# Nanobody changes at the surface of an Hsp20 protein

The target is an Hsp20/alpha crystallin family protein from a Bryobacteraceae bacterium.

Target sequence: MTVFLFSAPRQVAEWSPAVDIYRTVNGWILKFDLAGVRLEDVHVHFGKRCVKLSGVRRDSMLEDFCTHYSMEITYSRFERTVDLPEDLDAVKSRLEYQDGILLVRITRREEKTNE

Starting nanobody, numbered sequentially along the chain: QVQLVESGGGLVQAGGSLRLSCAVSGRSLSRGLKGWFRQAPGKEREFVAGINGADGTTYVADSAKGRFTISRDNAKNSVYLQMDSLKPEDTALYYCAAGVPVEGYNPSDLGLYIYWGQGTQVTVSS

Co-folded model of the target and the binder:
């Protein structure tokens, strides 16, 4: 039996979602594992050189006649910051969410001609 | 699955008004980004107006500023576009779109809107 001496919840986000980062020809793809997260509870912040994902994963199981036996899934606030090696001021973003996966597709905007 | 259904389009004379409605069903996105876009034949889809669901901040494209107003009703999970002083160049297929709460964004960026409706036609005759 593994017992944590500090069972109190952590003050900040207790969960940092896993992320895969792909470099593409014209930018980036960030793939976040948000299993069990409702899309309405997700917040995306685009900073100068980063993308910050935050929100809460809610436990929807409300059962009156059970006790916790073994609990491994973190149902709490989450936060993940992804730093990128280039400025994001001149990019377009596309968000897709399916099966608990959030894709953030970042592409450089085409350079405009003088017109 | 989230569905967006637009209504309120139609034929209207120049100078007239229309009110478009967008009902969001399936799962609530009341705090998320909502927007209206339009696409005329032979043109790219363009931003018309948007509203940030978290704080209610609204954005209106320059071509519609002073004429169009976006609003919402969170209890009905609905978004509205009031279009006044309509011009023939406003003729287009109007789309409702929705996304998550986003900061540090350009509201005209199509890619920030995850769900899209099928569109409602607005035709403005001269």
């Amino acid at each position: 039996m593994t017992v944590f001496l500090f069972s109190a919840p952590r003050q900040v986000a207790e969960w940092s979602p896993a992320v895969d980062i792909y470099r593409t020809v014209n930018g980036w793809i960030l793939k976040f594992d948000l299993a069990g997260v409702r899309l309405e509870d997700v917040h995306v912040h685009f900073g100068k050189r980063c993308v910050k994902l935050s929100g809460v994963r809610r436990d929807s199981m409300l059962e009156d006649f059970c006790t916790h036996y073994s609990m491994e899934i973190t149902y709490s606030r989450f936060e993940r910051t992804v730093d990128l090696p280039e400025d994001l001021d001149a990019v377009k973003s596309r968000l897709e969410y399916q099966d608990g996966i959030l894709l953030v597709r970042i592409t450089r905007r085409e350079e405009k001609t003088n017109e | 699955q989230v569905q967006l259904v637009e209504s309120g389009g139609g034929l209207v004379q120049a100078g007239g008004s229309l009110r478009l409605s967008c009902a969001v069903s399936g799962r609530s996105l009341s705090r998320g980004l909502k927007g209206w876009f339009r696409q005329a034949p032979g043109k790219e889809r363009e931003f018309v107006a948007g509203i940030n669901g978290a704080d209610g901040t609204t954005y209106v494209a320059d071509s519609a500023k002073g004429r169009f107003t976006i609003s919402r009703d969170n209890a009905k999970n609905s978004v509205y576009l009031q279009m006044d002083s309509l011009k023939p160049e406003d003729t287009a297929l109007y789309y409702c779109a929705a996304g998550v709460p986003v900061e540090g964004y350009n509201p005209s960026d199509l890619g920030l809107y995850i769900y899209w409706g099928q569109g409602t036609q607005v035709t403005v005759s001269s």

Every structure and outcome here came from computational prediction, with nothing measured in a laboratory.

## CDR1 and CDR3 contacts

Step 1 made L29W in CDR1 and G111D in CDR3. The binder's Leu29 had rested against target Leu39 and Glu40, and its Gly111 had shared a backbone hydrogen bond with target Leu95. The pair was computed to be strongly unfavorable, and the starting design remained the parent sequence. No reliable binding pose emerged, so neither the added bulk nor the new charge could be singled out.

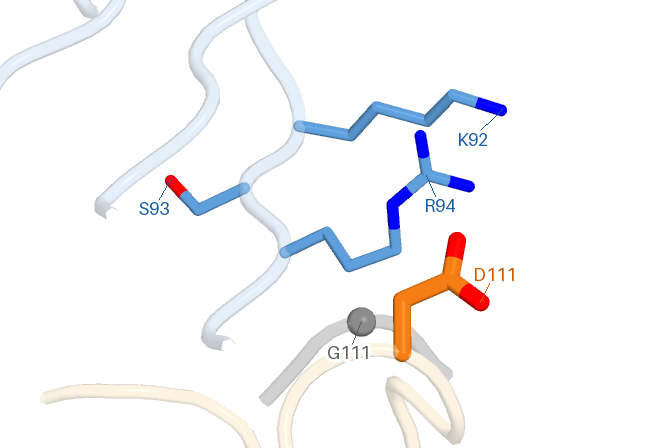
G111D near target Lys92, Ser93 and Arg94, with the old side chain in gray, the new one in orange and target residues in blue. Throughout, dashed lines are the polar contacts of just the one model drawn; the text counts only contacts that most of the models share.

Step 2 combined V102H and E103Y. The binder's Val102 had touched target Phe46. Its Glu103 had lain against target His43 and His45, hydrogen-bonding to the latter, and had paired with the backbone of target Val44 and Phe46. These changes were also computed to be highly unfavorable and were dropped. The pose was uncertain, though two rings may have crowded this strand pairing.

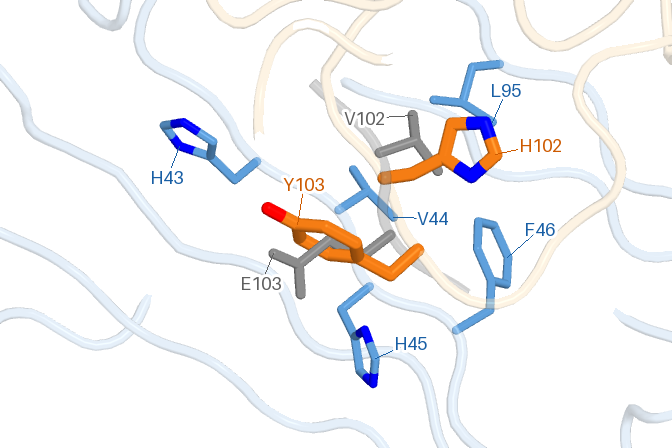
E103Y and V102H beside the target stretch from His43 to Phe46.

Step 3 introduced G104L, D109H, G111L and Y115G. In the binder, Gly104 had grazed target Phe46, Asp109 had touched target Lys92 and bonded to the backbone of target Ser93, Gly111 had paired with target Leu95, and Tyr115 had leaned on target Leu39. The computed effect was very unfavorable, leaving the parent sequence unchanged. With no dependable pose, the cause remained open.

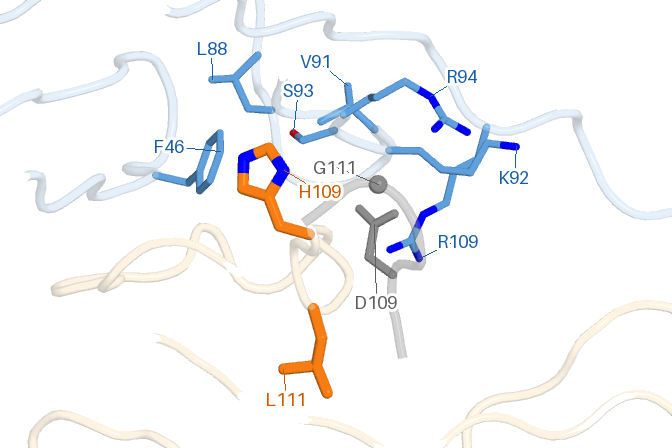
D109H and G111L, with the variant laid onto the earlier design's pose, near target Val91, Lys92, Ser93 and Arg94.

## Along the target's strands

Step 4 paired V100P with P101N. The binder's Val100 had sat against target Leu39 and Val42, while its Pro101 had touched target His43 and bonded to the backbone of target Val44. The result was computed to be favorable and became the parent sequence.

Pro100 kept the valine's contacts and also reached target Leu95. Asn101 added a backbone pairing with target Val42 and side-chain bonds to the backbone of target Glu40 and Val42. Unlike proline, asparagine has a backbone NH to donate, which plausibly extended the strand pairing, although neither change was tested alone. CDR1 also gained bonds to target Glu40, while binder Asp109 lost its hold on target Lys92 and Ser93.

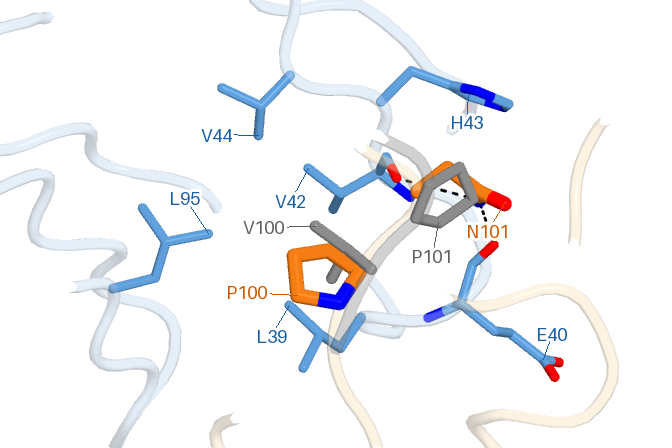
P101N and V100P with target Leu39, Glu40, Val42, His43, Val44 and Leu95.

In step 5, D109F replaced a binder aspartate that now only brushed target Lys92 and Ser93. It was computed to be favorable and was carried forward. The phenylalanine settled against target Ala90 and Val91, so a little nonpolar contact may have helped. Contacts also shifted around binder positions 100 to 103, so the benefit need not have been local.

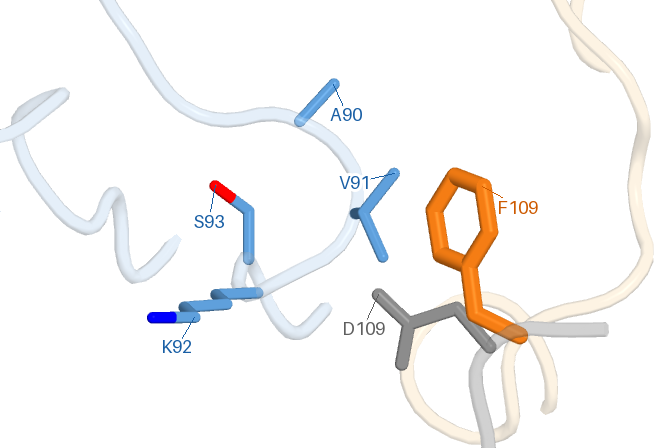
D109F beside target Ala90, Val91, Lys92 and Ser93.

Step 6 made L29R, R31F, V102T and G104A. The binder's Leu29 had touched target Leu39. Its Arg31 had formed salt bridges with target Glu40 and Asp41, despite lying near target Arg38 and Arg58. Binder Val102 and Gly104 had only skimmed target Val44 and His45, respectively. Computed to be sharply unfavorable, the set was discarded. No trustworthy pose was found, but phenylalanine cannot form salt bridges, which offers one possible cause.

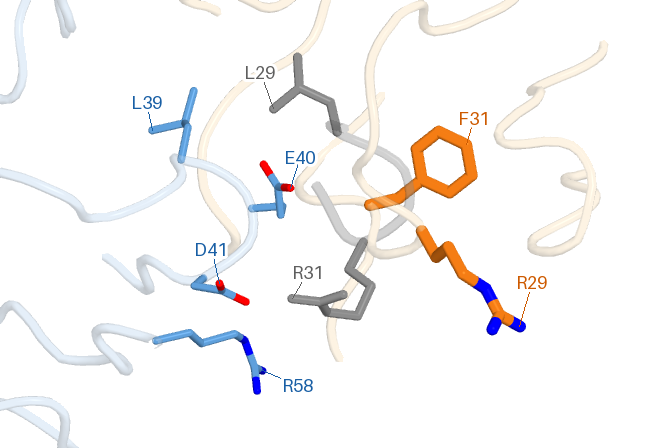
R31F and L29R near target Leu39, Glu40, Asp41 and Arg58.

Step 7 was G111A alone, adding a methyl group to the binder glycine that paired with target Leu95. This was computed to be strongly unfavorable, and glycine stayed. The alanine pressed against target Ser93 and Arg94, and the backbone bond disappeared. The loop probably needed either glycine's small size or the backbone angles it allows, which would also fit the earlier aspartate and leucine variants.

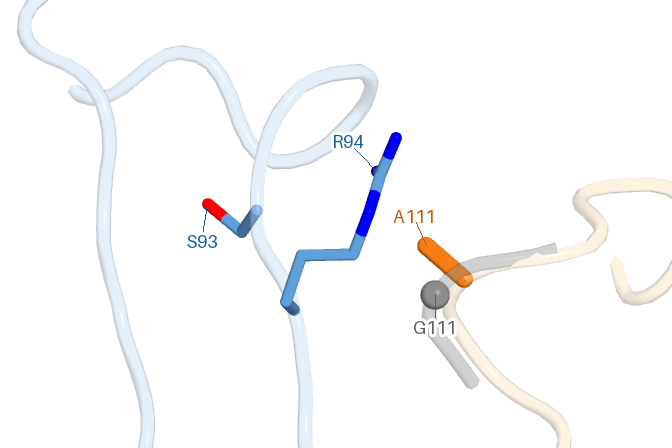
G111A next to target Ser93 and Arg94.

Step 8 brought E103S and S108R. The binder's Glu103 had been bonding through its backbone to target Val44 and His45, whereas its Ser108 had no lasting target contact. Together they were computed to be favorable, giving a new parent sequence.

Ser103 hydrogen-bonded to target His43 and His45 and paired with the backbone of target Val44 and Phe46. Binder Val102 regained target Phe46, and binder Tyr105 engaged target Ser93. Arg108 made no steady contact, so a better fit of the shorter residue at 103 was the likelier explanation, though it was not isolated.

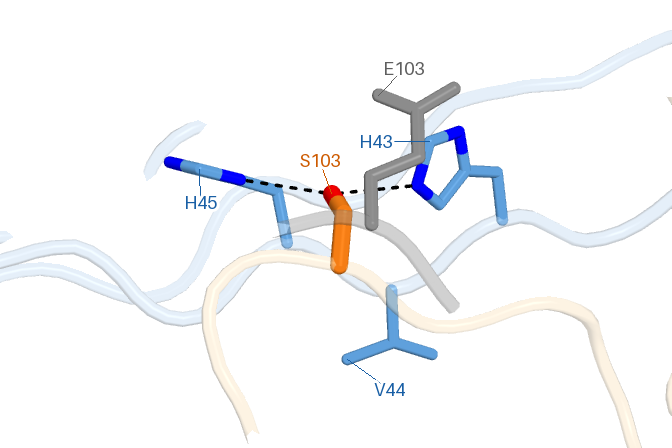
E103S with target His43, Val44 and His45.

## The rim of the interface

Step 9 combined K34L, G53A, N106D and F109D. Of the binder residues replaced, only Phe109 had a persistent contact, by then with the target's Arg109. This combination was computed to be favorable, and all four changes were kept.

The restored Asp109 only grazed target Lys92 and Ser93, and the other new residues made no steady target contact. CDR1 rearranged around target Glu40, and binder Asn101 bonded to that residue's backbone. The contacts did not explain the gain well. Position 109 had now improved designs or accompanied improvement in both directions, suggesting that its preference depended on context.

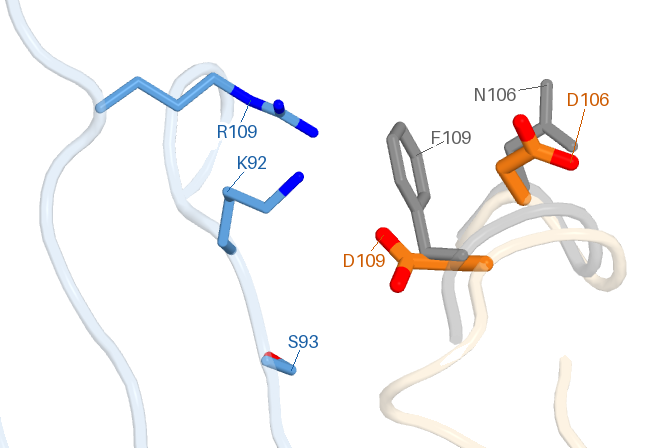
F109D and N106D near target Lys92, Ser93 and Arg109.

## Around target Leu39, Glu40 and Leu95

Step 10 made S28D and P100G. The binder's Ser28 had bonded through its backbone to target Glu40, and its Pro100 had nestled among target Leu39, Val42 and Leu95. The computed outcome was markedly unfavorable, and neither change was retained. Both positions lost steady contact, and binder Asn101 lost its bonds to target Glu40 and Val42. Glycine probably left the hydrophobic patch uncovered and loosened the loop, while aspartate may have been repelled by target Glu40.

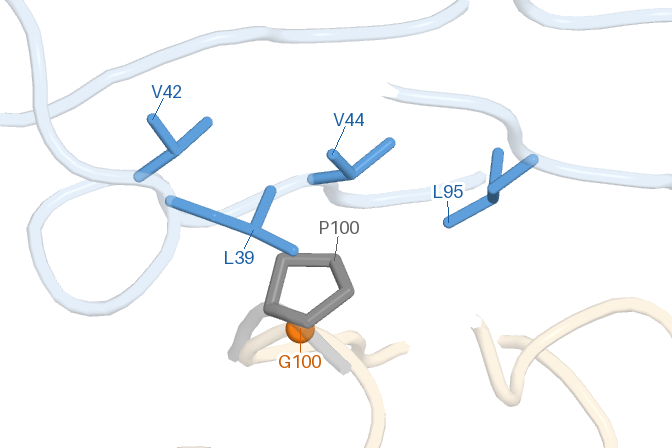
P100G with target Leu39, Val42, Val44 and Leu95.

Step 11 introduced R27Y, G32Y, P100W and N101L. The binder's Arg27 had rested on target Glu40, which its Gly32 just reached. Pro100 had covered the hydrophobic patch, and Asn101 had bonded to the target backbone at Glu40, Val42 and Val44. The variant was computed to be highly unfavorable and was set aside.

Trp100 reached further, to target Tyr97 and Leu102, but of the hydrogen bonds at 101, leucine kept only the pairing with target Val44. Both tyrosines stayed near target Glu40. Extra hydrophobic contact apparently could not make up for the lost polar bonds.

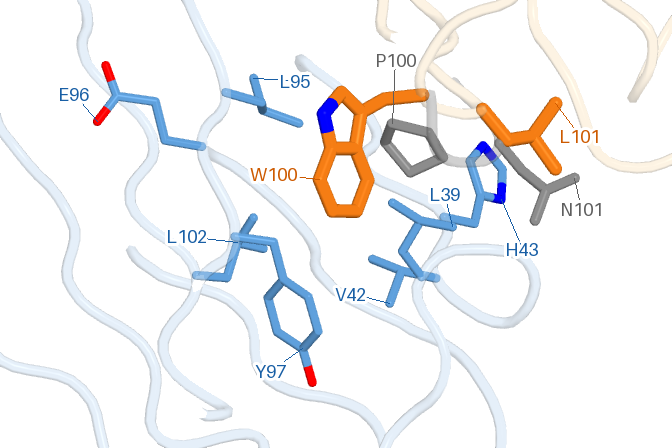
P100W and N101L among target Leu39, Val42, His43, Leu95, Tyr97 and Leu102.

Step 12 made R27Y, R31K, G111E and L112Y. The binder's Arg27 and Arg31 had both touched target Glu40, with Arg31 also salt-bridged to target Asp41. Its Gly111 and Leu112 had both met target Leu95. These changes, too, were computed to be very unfavorable, so the parent sequence stood.

Lys31 kept the salt bridge, both tyrosines found additional contacts, and Glu111 kept its backbone pairing while touching target Arg94. However, binder Pro100 and Asn101 lost contacts with target Val42. Replacing Gly111 was a suspect given step 7, but no single cause was established.

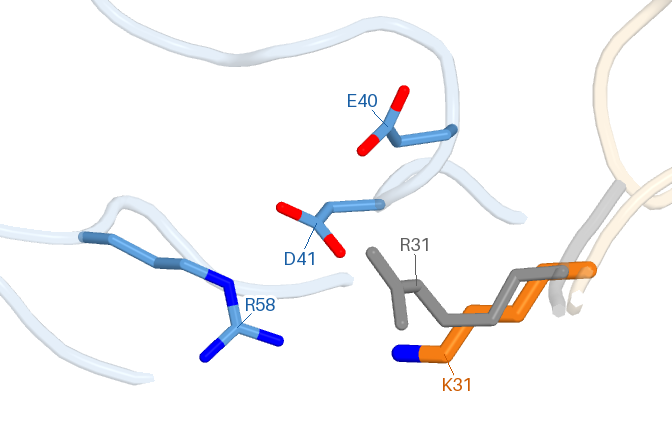
R31K near target Glu40, Asp41 and Arg58.

In step 13, L112I altered the binder leucine lying against target Leu95. It was computed to be essentially neutral and was not adopted. Isoleucine kept the same contact, suggesting that either aliphatic shape could serve here.

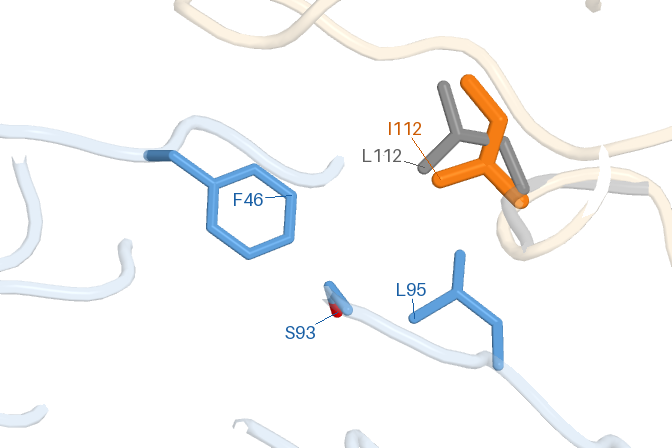
L112I with target Phe46, Ser93 and Leu95.

## The two sides of the CDR3 site

Step 14 paired S103G with I114P. The binder's Ser103 had hydrogen-bonded to target His43 and His45, and its Ile114 had covered target Leu39, Leu95, Glu96 and Tyr97. The computed effect was neutral, so the parent sequence was retained. Gly103 lost the histidine bonds but kept the backbone pairing, and Pro114 touched the same residues as isoleucine. Unless the changes offset each other, serine's hydroxyl was dispensable.

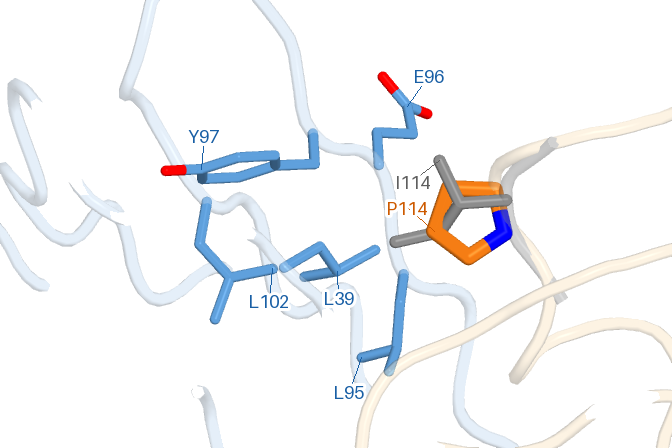
I114P against target Leu39, Leu95, Glu96, Tyr97 and Leu102.

Step 15 combined I114P with L112D, again replacing binder residues that touched target Leu95. This pair was computed to be strongly unfavorable and was rejected. Pro114 held its contacts, but Asp112 gave up the packing on target Leu95 and lay near the like-charged target Glu96. It also took over the backbone pairing from binder Gly111. Since proline had been tolerated in step 14, the aspartate was the probable cause.

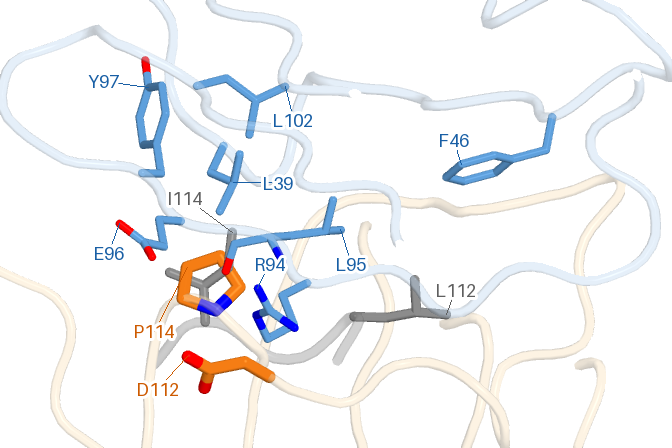
I114P and L112D near target Leu39, Arg94, Leu95, Glu96 and Tyr97.

Step 16 made L34M and S103T. The binder's Leu34 had no steady target contact, while its Ser103 had bonded to the target's His43, His45 and strand backbone. The pair was computed to make little difference and was not carried forward. Thr103 preserved serine's bonds, as expected of another small hydroxyl residue, and Met34 made no lasting contact. Binder Asn101 lost its side-chain bonds without an evident penalty.

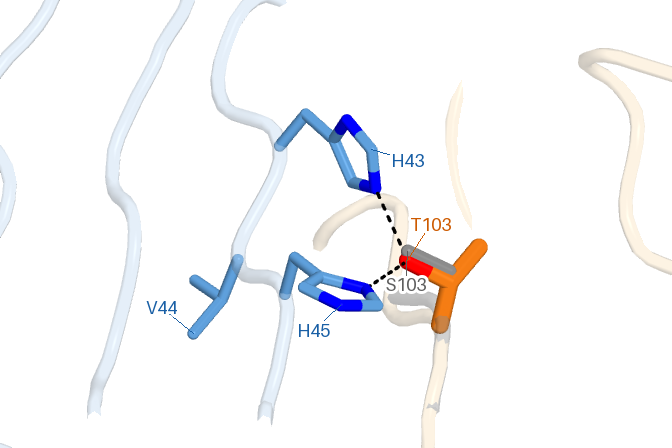
S103T beside target His43, Val44 and His45.

Step 17 introduced N101F, S103I, G111D and I114V. The binder's Asn101 and Ser103 had bonded along the target from Glu40 to Phe46, Gly111 had paired with target Leu95, and Ile114 had covered the surface around it. The set was computed to be heavily unfavorable and was dropped.

The backbone pairings survived, and Asp111 even formed a salt bridge with target Arg94. Side-chain hydrogen bonds at 101 and 103 vanished, and Val114 no longer reached target Glu96. Similar hydrogen-bond losses had been tolerated separately, so the replacement of Gly111 again seemed a likely contributor.

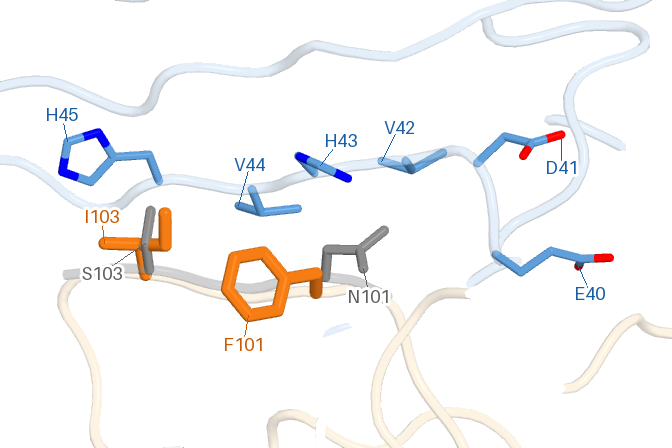
N101F and S103I along the target stretch from Glu40 to His45.

## What the target asks of a binder

The best design was the parent sequence established in step 9, computed to be far more favorable than the start and with a confidently predicted interface. It carried K34L, G53A, V100P, P101N, E103S, N106D and S108R.

Final sequence: QVQLVESGGGLVQAGGSLRLSCAVSGRSLSRGLLGWFRQAPGKEREFVAGINAADGTTYVADSAKGRFTISRDNAKNSVYLQMDSLKPEDTALYYCAAGPNVSGYDPRDLGLYIYWGQGTQVTVSS

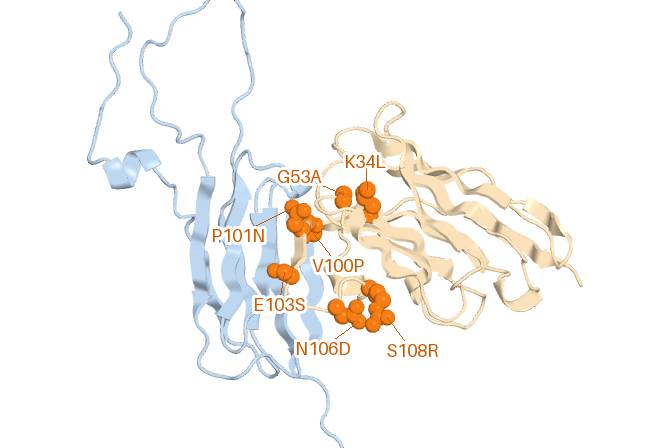
The whole final complex, with the target in pale blue, the binder in pale orange and side chains that differ from the start as orange spheres.

The predictions favored a CDR3 that paired its backbone with target Val42, Val44 and Phe46 on one side and target Leu95 on the other. Binder position 100 suited a compact nonpolar residue, with proline covering target Leu39, Val42 and Leu95. Asparagine suited 101, and serine, threonine or glycine fitted 103. Binder Val102 and Tyr105 covered target Phe46.

On the other side, the predictions favored glycine at binder position 111, leucine or isoleucine at 112, and isoleucine or proline at 114, with Tyr115 against target Leu39. In CDR1, Arg27, Ser28 and Arg31 met the target's acidic Glu40 and Asp41.

The clearest thing to avoid was a side chain at binder position 111, since every variant with one fared far worse. Aspartate at 112 also appeared costly. Glycine or tryptophan at 100 and large hydrophobic residues at 101 or 103 were disfavored as well, though only in combination with other changes. Added contacts alone did not ensure stronger predicted binding.